Biochemist: The target is a DUF3574 domain-containing protein from Sphingomonadales: MEYTHISRIYFGMAIPSGGAVSKEDWAAFEAENIAAYFPDGYTVLPAEGAWRDTDTGQTIHEPTIVVEVAHDGSAQTQAAIRIVATIYKTLFHQQAVMVQTARAEVGFI

The starting antibody Fv, numbered sequentially along each chain, is: VH: EVQLVESGGGLVQPGGSLRLSCAASGFTFSDYLMHWVRQAPGKGLEWVGAIDPSSGKTNYADSVKGRFTISADTSKNTAYLQMNSLRAEDTAVYYCARDSYEGDYVFMAYWGQGTLVTVSS VL: DIQMTQSPSSLSASVGDRVTITCRASQVIYFLLAWYQQKPGKAPKLLIYAADKLLSGVPSRFSGSGSGTDFTLTISSLQPEDFATYYCQQDRLLSDTFGQGTKVEIK

Predicted complex (target, then binder):
């Protein structure tokens, strides 16, 4: 695979109706979806997200898991990113999942 | 005005070869997976395989692996199905289909008219 | 490979009847399920995507439900143009699989 792109998928861990994505729920999601769709490799980055809720005007903080994938920018990879993000959004009732994709020079030394 | 037009079907003897074409228009060819789906007379739909035209990566159903090859020519906006070592059970109408997107969802909404392949002595 | 099993394989119904067709996946496919209608001599036509999303232009008498492994297509009041064969199809692993089909016939 020629790596020409980096994508980051931002998985917020708060559930809007109450509660949070548990470690067990994340582990299952990762094994069934992240590992399955990105078998060539990915990196999991723990993070803290903050955004303003436009309905209330308040800043919301939540633990966030960022999955980073280097890839070839192919239609299949772009579909996989969309599918994985949409599965998470649906399972955990998210309003949106942020996906960032950029062209990059990717090397292994 | 997405259009997919299959061609190249016909009568072929067992053990023979045939190449099908799927000419595409009305969209950016390299942005979408292209699928081949077949239907034997009186039978259900069977996925044959797919290609990502931007990378050339392919996937195949177990029933055709090693005998069929999918390729794409992005300069001609055309996908191909090369069928070798044909058998009577390969007799079918062959459709090409394109992935579609609606919001966050991926599905197969655009289909060609199909082309008939008959494998018979 | 994910196997898709439809039930029933055929049914007879009258105009105005409520028709229900089921589809079961051999493993979890979440909502990644589509329903197609096919009339003789024609290419399949997509009705429902993502298990329950009606494609634009498809009559509202069609609906889909289910998630995980068990899915249902419902036609709330069967019309003469609805006599056709219906297929479910999964797209979870970028390797599609169709159900064997359900033929809906006029009684």
């Amino acid at each position: 695979m020629e790596y020409t792109h980096i994508s980051r998928i931002y998985f917020g861990m708060a559930i809007p109706s109450g509660g949070a994505v548990s470690k067990e729920d994340w582990a299952a999601f990762e094994a069934e979806n992240i590992a399955a769709y990105f078998p060539d490799g990915y990196t999991v980055l723990p993070a803290e997200g903050a955004w303003r809720d436009t309905d209330t005007g308040q800043t919301i903080h939540e633990p966030t898991i960022v999955v980073e994938v280097a890839h070839d920018g192919s239609a299949q990879t772009q579909a996989a990113i969309r599918i994985v993000a949409t599965i998470y959004k649906t399972l955990f009732h998210q309003q949106a999942v942020m996906v960032q994709t950029a062209r990059a020079e990717v090397g292994f030394i | 005005e997405v259009q997919l037009v299959e061609s190249g079907g016909g009568l072929v003897q067992p053990g023979g070869s045939l190449r099908l074409s799927c000419a595409a228009s009305g969209f950016t060819f390299s942005d979408y997976l292209m699928h081949w789906v077949r239907q034997a007379p009186g039978k259900g739909l069977e996925w044959v395989g797919a290609i990502d035209p931007s990378s050339g990566k392919t996937n195949y159903a177990d029933s055709v692996k090693g005998r069929f090859t999918i390729s794409a020519d992005t300069s001609k906006n055309t996908a191909y199905l090369q069928m070798n070592s044909l058998r009577a059970e390969d007799t079918a109408v062959y459709y090409c289909a394109r992935d579609s997107y609606e919001g966050d969802y991926v599905f197969m909404a655009y289909w060609g008219q199909g082309t008939l392949v008959t494998v018979s002595s | 490979d994910i196997q898709m099993t439809q039930s029933p394989s055929s049914l007879s119904a009258s105009v105005g009847d409520r028709v229900t067709i089921t589809c079961r996946a051999s493993q979890v496919i979440y909502f990644l399920l589509a329903w197609y209608q096919q009339k003789p001599g024609k290419a399949p036509k997509l009705l429902i995507y993502a298990a329950d999303k009606l494609l634009s232009g498809v009559p509202s008498r069609f609906s889909g439900s289910g998630s995980g492994t068990d899915f249902t297509l419902t036609i709330s009041s069967l019309q003469p143009e609805d006599f056709a064969t219906y297929y479910c199809q999964q797209d979870r692993l970028l390797s599609d699989t169709f159900g064997q089909g359900t033929k809906v016939e006029i009684k």

How does it sit?

Structural biologist: All structures and outcomes here are computed predictions, with no binding measured. The Fv lies across a mostly helical surface. The heavy chain meets target Ser74 to Gln76, Arg82, Thr86 and Lys89. The light chain reaches target Glu32, Asn33, Gln76, Ile83, Ile87, Thr90 and Leu91.

Biochemist: The first trial changes heavy aspartate 52 to arginine. This CDR-H2 aspartate hydrogen-bonds to target Ser74 and the backbone of Ala75 and Gln76. What happens to binding?

Structural biologist: It probably deteriorates sharply, and no reliable pose emerges. Aspartate suits the backbone NH groups at the start of a helix, whereas a long, positive arginine presumably cannot accept their hydrogen bonds.

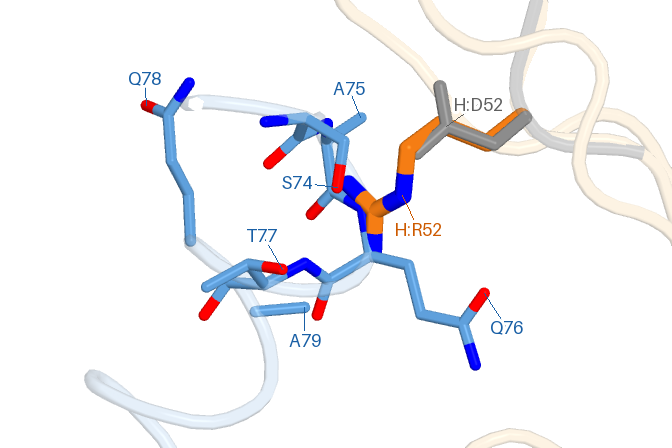
Heavy aspartate 52 to arginine, overlaid on the earlier pose near target Ser74, Ala75 and Gln76, with the old side chain gray, the new orange and the target blue. Throughout, dashed lines are the polar contacts of just the one model drawn; the text counts only contacts that most of the models share.

Biochemist: Light Leu32, in CDR-L1, rests against target Ile83 and Ile87. Could leucine 32 to phenylalanine tighten the hold?

Structural biologist: No, the predicted hold is far looser, with no dependable placement of the Fv. The rigid ring may be too bulky for this hydrophobic spot.

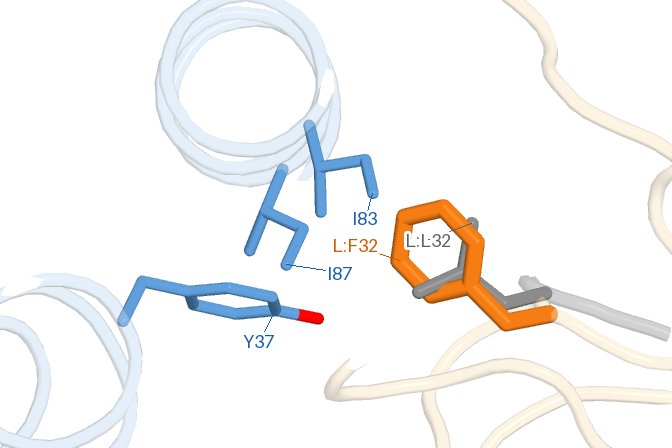
Light leucine 32 to phenylalanine, with target Tyr37, Ile83 and Ile87.

Biochemist: Heavy Ser54, in CDR-H2, hydrogen-bonds to the backbone of target Ala75. Does serine 54 to threonine weaken binding?

Structural biologist: No, predicted binding looks unaffected. Threonine trades that bond for packing against target Ser74, and light Tyr30 stops packing on target Asn33. The bond seems dispensable, but the starting design remains the running best.

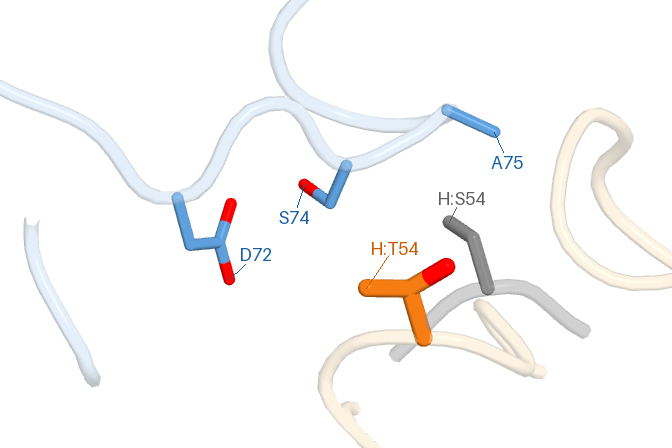
Heavy serine 54 to threonine, with target Asp72, Ser74 and Ala75.

Biochemist: How would you classify light leucine 32 to glycine, at the position touching target Ile83 and Ile87?

Structural biologist: Affinity-reducing, by prediction. Glycine makes no lasting contact, light Tyr30 loses its bond to target Asn33, and light Phe31 leaves target Ile87. Leucine probably both fills a space and steadies its loop.

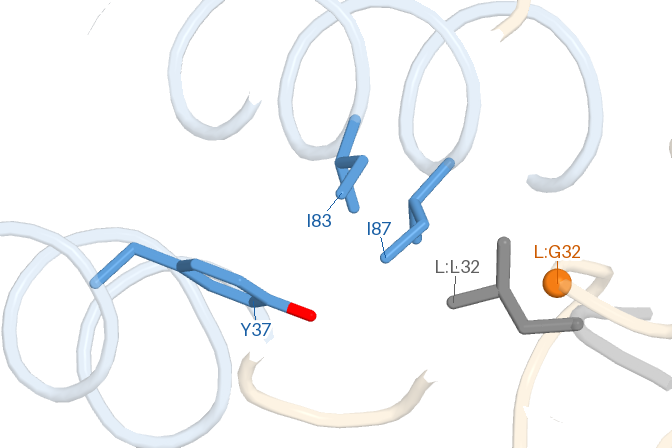
Light leucine 32 to glycine, with target Tyr37, Ile83 and Ile87.

Biochemist: Light Asp96, in CDR-L3, has no persistent target contact. Is aspartate 96 to asparagine better, worse or a tie?

Structural biologist: Better, in the prediction, and it becomes the running best. Asparagine makes no steady contact either, but light Leu93 now packs against target Ala36. Removing the charge may let the loop settle differently, though the contacts leave the cause open.

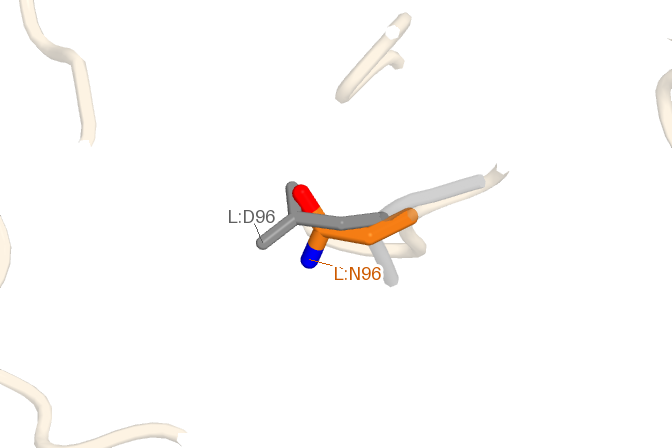
Light aspartate 96 to asparagine, with no target residue close enough to draw.

Biochemist: Light Tyr30, in CDR-L1, hydrogen-bonds to target Glu32 and Asn33 and packs against Asn33 and Ile87. Would tyrosine 30 to asparagine give me a better binder?

Structural biologist: No, a worse one is expected. Asparagine only grazes target Asn33, Ile87 and Leu91, and light Arg92 loses its bonds to target Glu32 and Asn33. Light Leu93 shifts from target Ala36 to Ala79 and Ala80. Asparagine is polar but probably too short to reach tyrosine's partners.

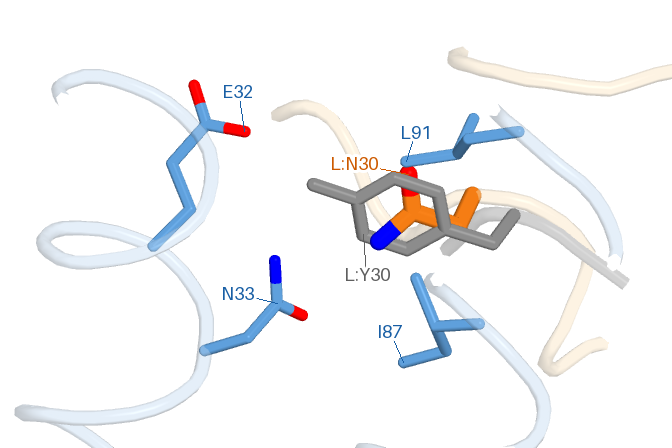
Light tyrosine 30 to asparagine, with target Glu32, Asn33, Ile87 and Leu91.

Biochemist: Heavy Asp104, in CDR-H3, forms a salt bridge with target Lys89, packs against Thr86 and bonds to it through the backbone. What does aspartate 104 to glutamine do?

Structural biologist: Binding probably deteriorates. Glutamine hydrogen-bonds to target Thr86, but a neutral amide cannot form the salt bridge, which likely explains the drop.

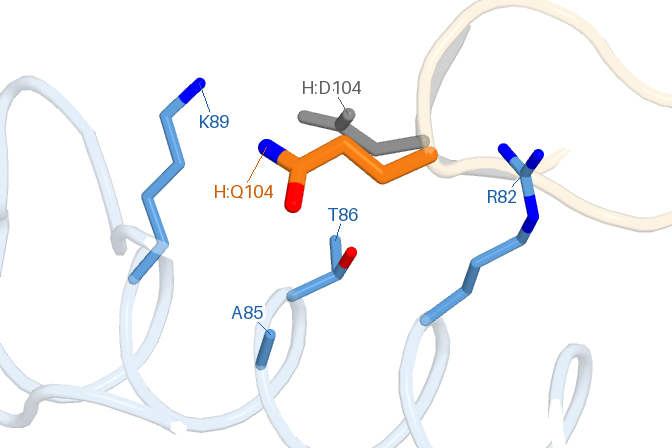
Heavy aspartate 104 to glutamine, with target Thr86 and Lys89.

Biochemist: Light Arg92, in CDR-L3, hydrogen-bonds to target Asn33 and the Glu32 backbone. Could arginine 92 to lysine tighten the hold?

Structural biologist: No, the modelled hold is looser. Lysine merely brushes target Tyr37, although light Leu94 gains packing against target Ala79 and Ile83. Charge alone seems insufficient without arginine's reach and branched set of hydrogen-bond donors.

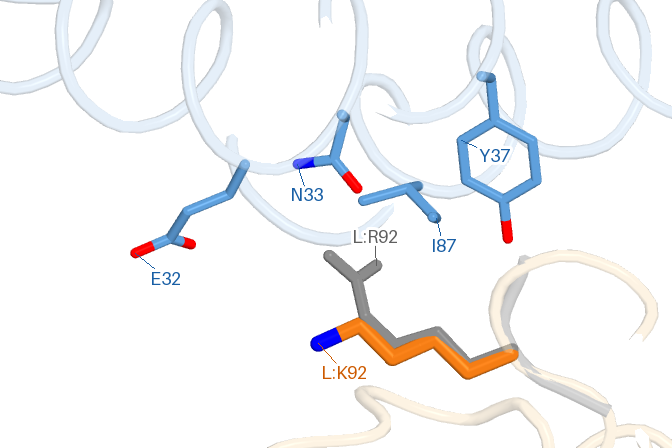
Light arginine 92 to lysine, with target Glu32, Asn33 and Tyr37.

Biochemist: Light Phe31, in CDR-L1, lies against target Thr86, Ile87 and Thr90. Does phenylalanine 31 to valine weaken binding?

Structural biologist: No, it is predicted to strengthen it, and joins Asn96 in the running best. Valine touches only target Thr90, and heavy Asp104 stops packing against target Thr86. However, packing improves between heavy Leu33 and target Ala75, light Leu32 and target Ile87, and light Leu94 and target Ile83. The smaller side chain may let the Fv seat more snugly.

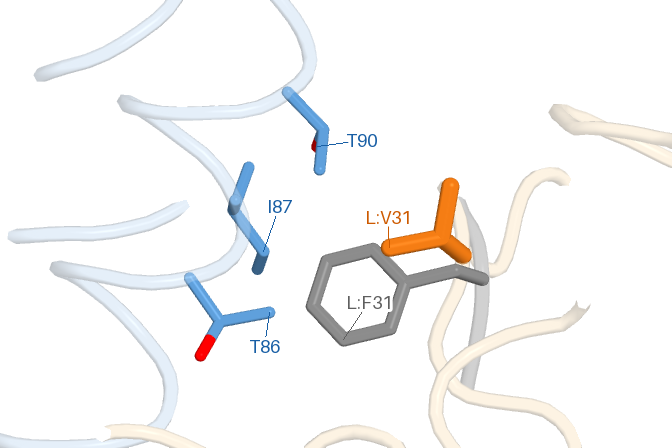
Light phenylalanine 31 to valine, with target Thr86, Ile87 and Thr90.

Biochemist: How would you classify light arginine 92 to glutamine, given arginine's bonds to target Glu32 and Asn33?

Structural biologist: Strongly affinity-reducing, as computed. Glutamine scarcely reaches target Tyr37 and makes neither bond. Light Tyr30 loses its bond to target Asn33, and heavy Asp52 its bond to target Ser74. Light Leu93 moves from target Ala36 to Ala79, Ala80 and Ile83, suggesting that arginine helps position the whole Fv.

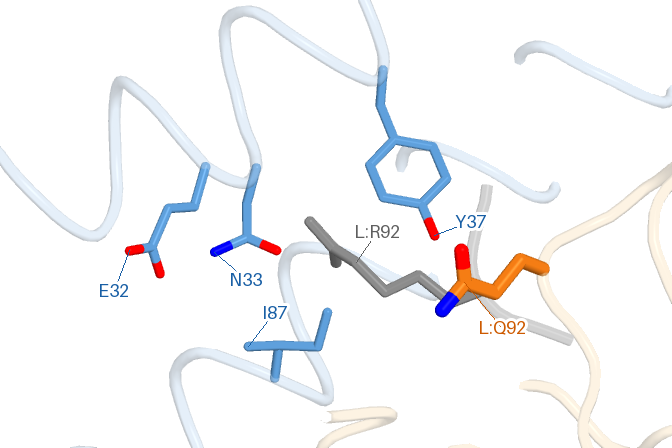
Light glutamine in place of arginine 92, with target Glu32, Asn33 and Tyr37.

Biochemist: And light arginine 92 to proline, replacing the same bonded side chain: better, worse or a tie?

Structural biologist: Far worse by prediction, with no trustworthy pose. Proline has no hydrogen-bond donor to offer and may also distort the loop.

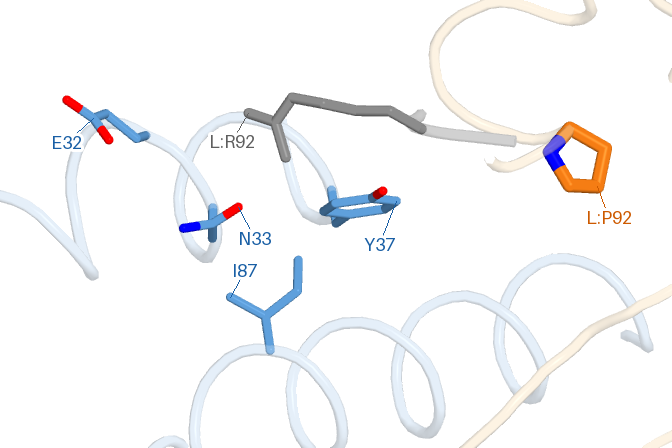
Light arginine 92 to proline, overlaid on the earlier pose near target Glu32, Asn33 and Tyr37.

Biochemist: Heavy Gly103, in CDR-H3, makes a backbone hydrogen bond to target Arg82. Would glycine 103 to aspartate give me a better binder?

Structural biologist: No, an equivalent one is expected, so glycine stays. Despite their opposite charges, the aspartate only skims target Arg82, and no salt bridge replaces the lost bond.

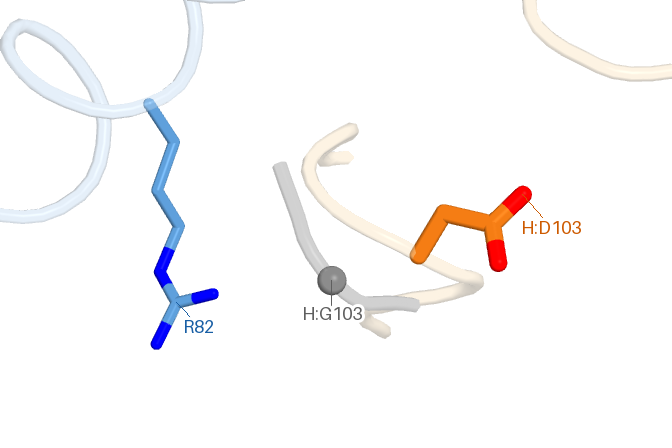
Heavy glycine 103 to aspartate, with target Arg82.

Biochemist: Heavy Leu33, in CDR-H1, packs against target Ala75 and Gln76. What happens with leucine 33 to methionine?

Structural biologist: Binding probably stays level, and leucine is retained. Methionine covers the same residues, so a similarly sized hydrophobic side chain apparently serves equally well.

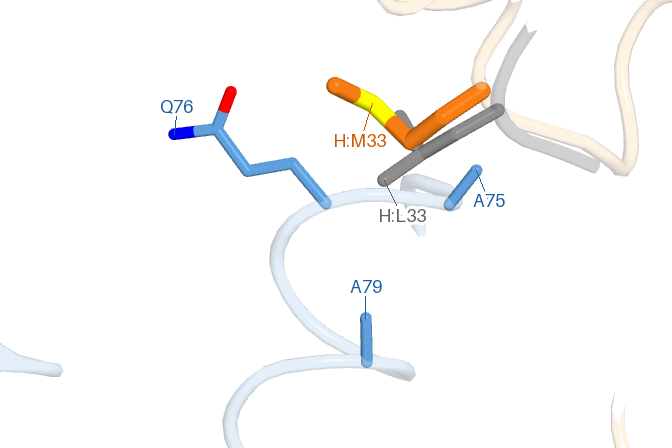
Heavy leucine 33 to methionine, with target Ala75, Gln76 and Ala79.

Biochemist: Light Tyr30 bonds to target Glu32 and Asn33 and packs against Asn33, Ile87 and Leu91. Could tyrosine 30 to phenylalanine tighten the hold?

Structural biologist: No, the predicted hold is much looser. The ring packs against target Ile87, Thr90 and Leu91, but both hydrogen bonds vanish, and light Leu93 leaves target Ala36. Together with the asparagine result, this suggests the site needs a hydroxyl held at the ring's full reach.

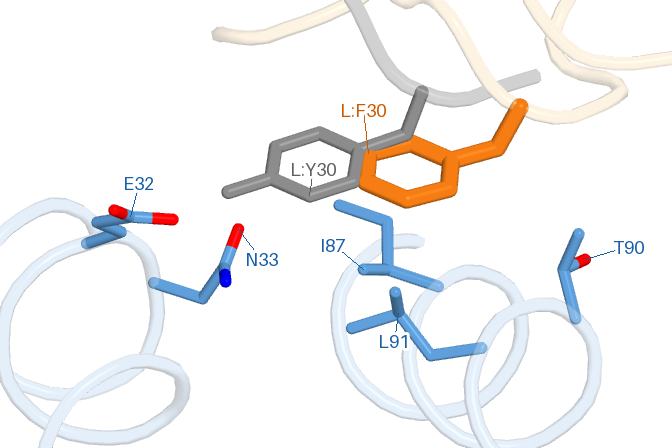
Light tyrosine 30 to phenylalanine, with target Glu32, Asn33, Ile87, Thr90 and Leu91.

Biochemist: Does light leucine 32 to valine, against target Ile83 and Ile87, weaken binding?

Structural biologist: Yes, in the prediction it does. Valine keeps target Ile87 but misses Ile83, and light Tyr30 loses its bond and packing with target Asn33. With smaller and larger residues both faring worse, leucine appears to be the size that fits.

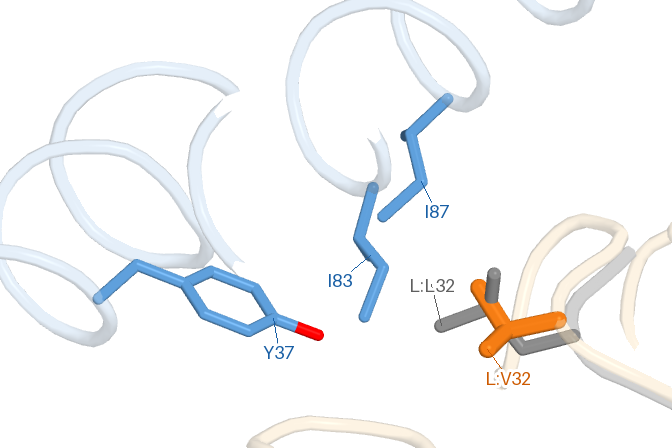
Light leucine 32 to valine, with target Tyr37, Ile83 and Ile87.

Biochemist: Heavy Asp104 has its salt bridge to target Lys89 and backbone bond to Thr86. How would you classify aspartate 104 to tryptophan?

Structural biologist: It is expected to reduce affinity. Tryptophan keeps the backbone bond and packs against target Arg82 and Val99. As with glutamine, the new contacts apparently cannot make up for the salt bridge.

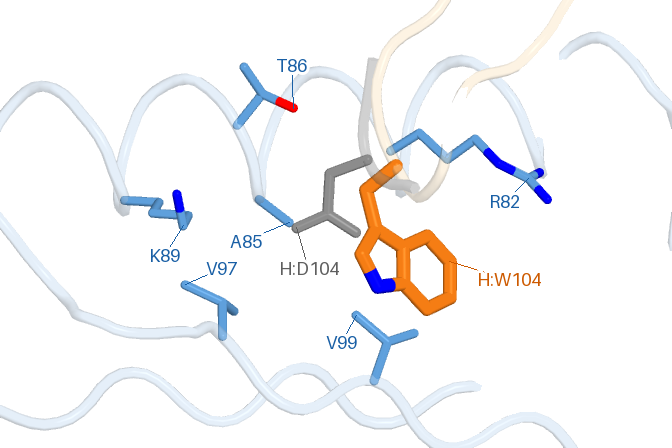
Heavy aspartate 104 to tryptophan, with target Arg82, Thr86, Lys89 and Val99.

Biochemist: Which design comes out best overall?

Structural biologist: The one carrying light aspartate 96 to asparagine and light phenylalanine 31 to valine. It is predicted to bind far better than the start, with a confidently modelled interface. Its sequence is: VH: EVQLVESGGGLVQPGGSLRLSCAASGFTFSDYLMHWVRQAPGKGLEWVGAIDPSSGKTNYADSVKGRFTISADTSKNTAYLQMNSLRAEDTAVYYCARDSYEGDYVFMAYWGQGTLVTVSS VL: DIQMTQSPSSLSASVGDRVTITCRASQVIYVLLAWYQQKPGKAPKLLIYAADKLLSGVPSRFSGSGSGTDFTLTISSLQPEDFATYYCQQDRLLSNTFGQGTKVEIK

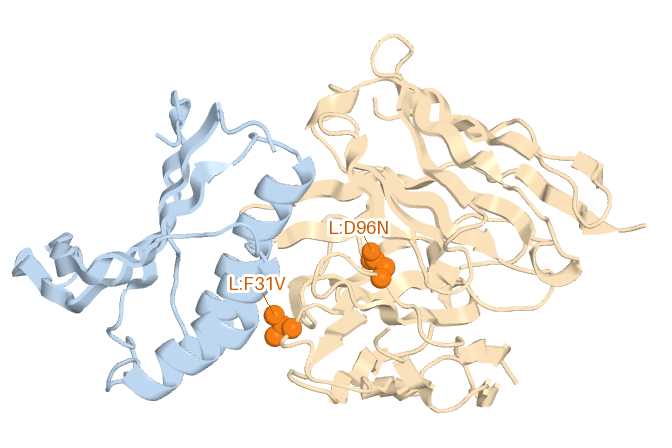
The whole final complex, with the target pale blue, the binder pale orange and the substituted side chains as orange spheres.

Biochemist: So what does this target want from a binder?

Structural biologist: The predictions favor polar anchors around a closely fitted hydrophobic center. On the heavy chain, that means Asp52 at target Ser74 to Gln76, and Asp104 paired with target Lys89. On the light chain, it means Tyr30 and Arg92 bonding to target Glu32 and Asn33, with Leu32 against target Ile83 and Ile87.

They also prefer valine to phenylalanine at light 31, and asparagine to aspartate at light 96. Heavy 33, 54 and 103 tolerate the substitutions tried without benefit. The changes they disfavor are resizing light Leu32, removing the charge of either heavy aspartate anchor, and replacing light Tyr30 or Arg92, even with close chemical relatives.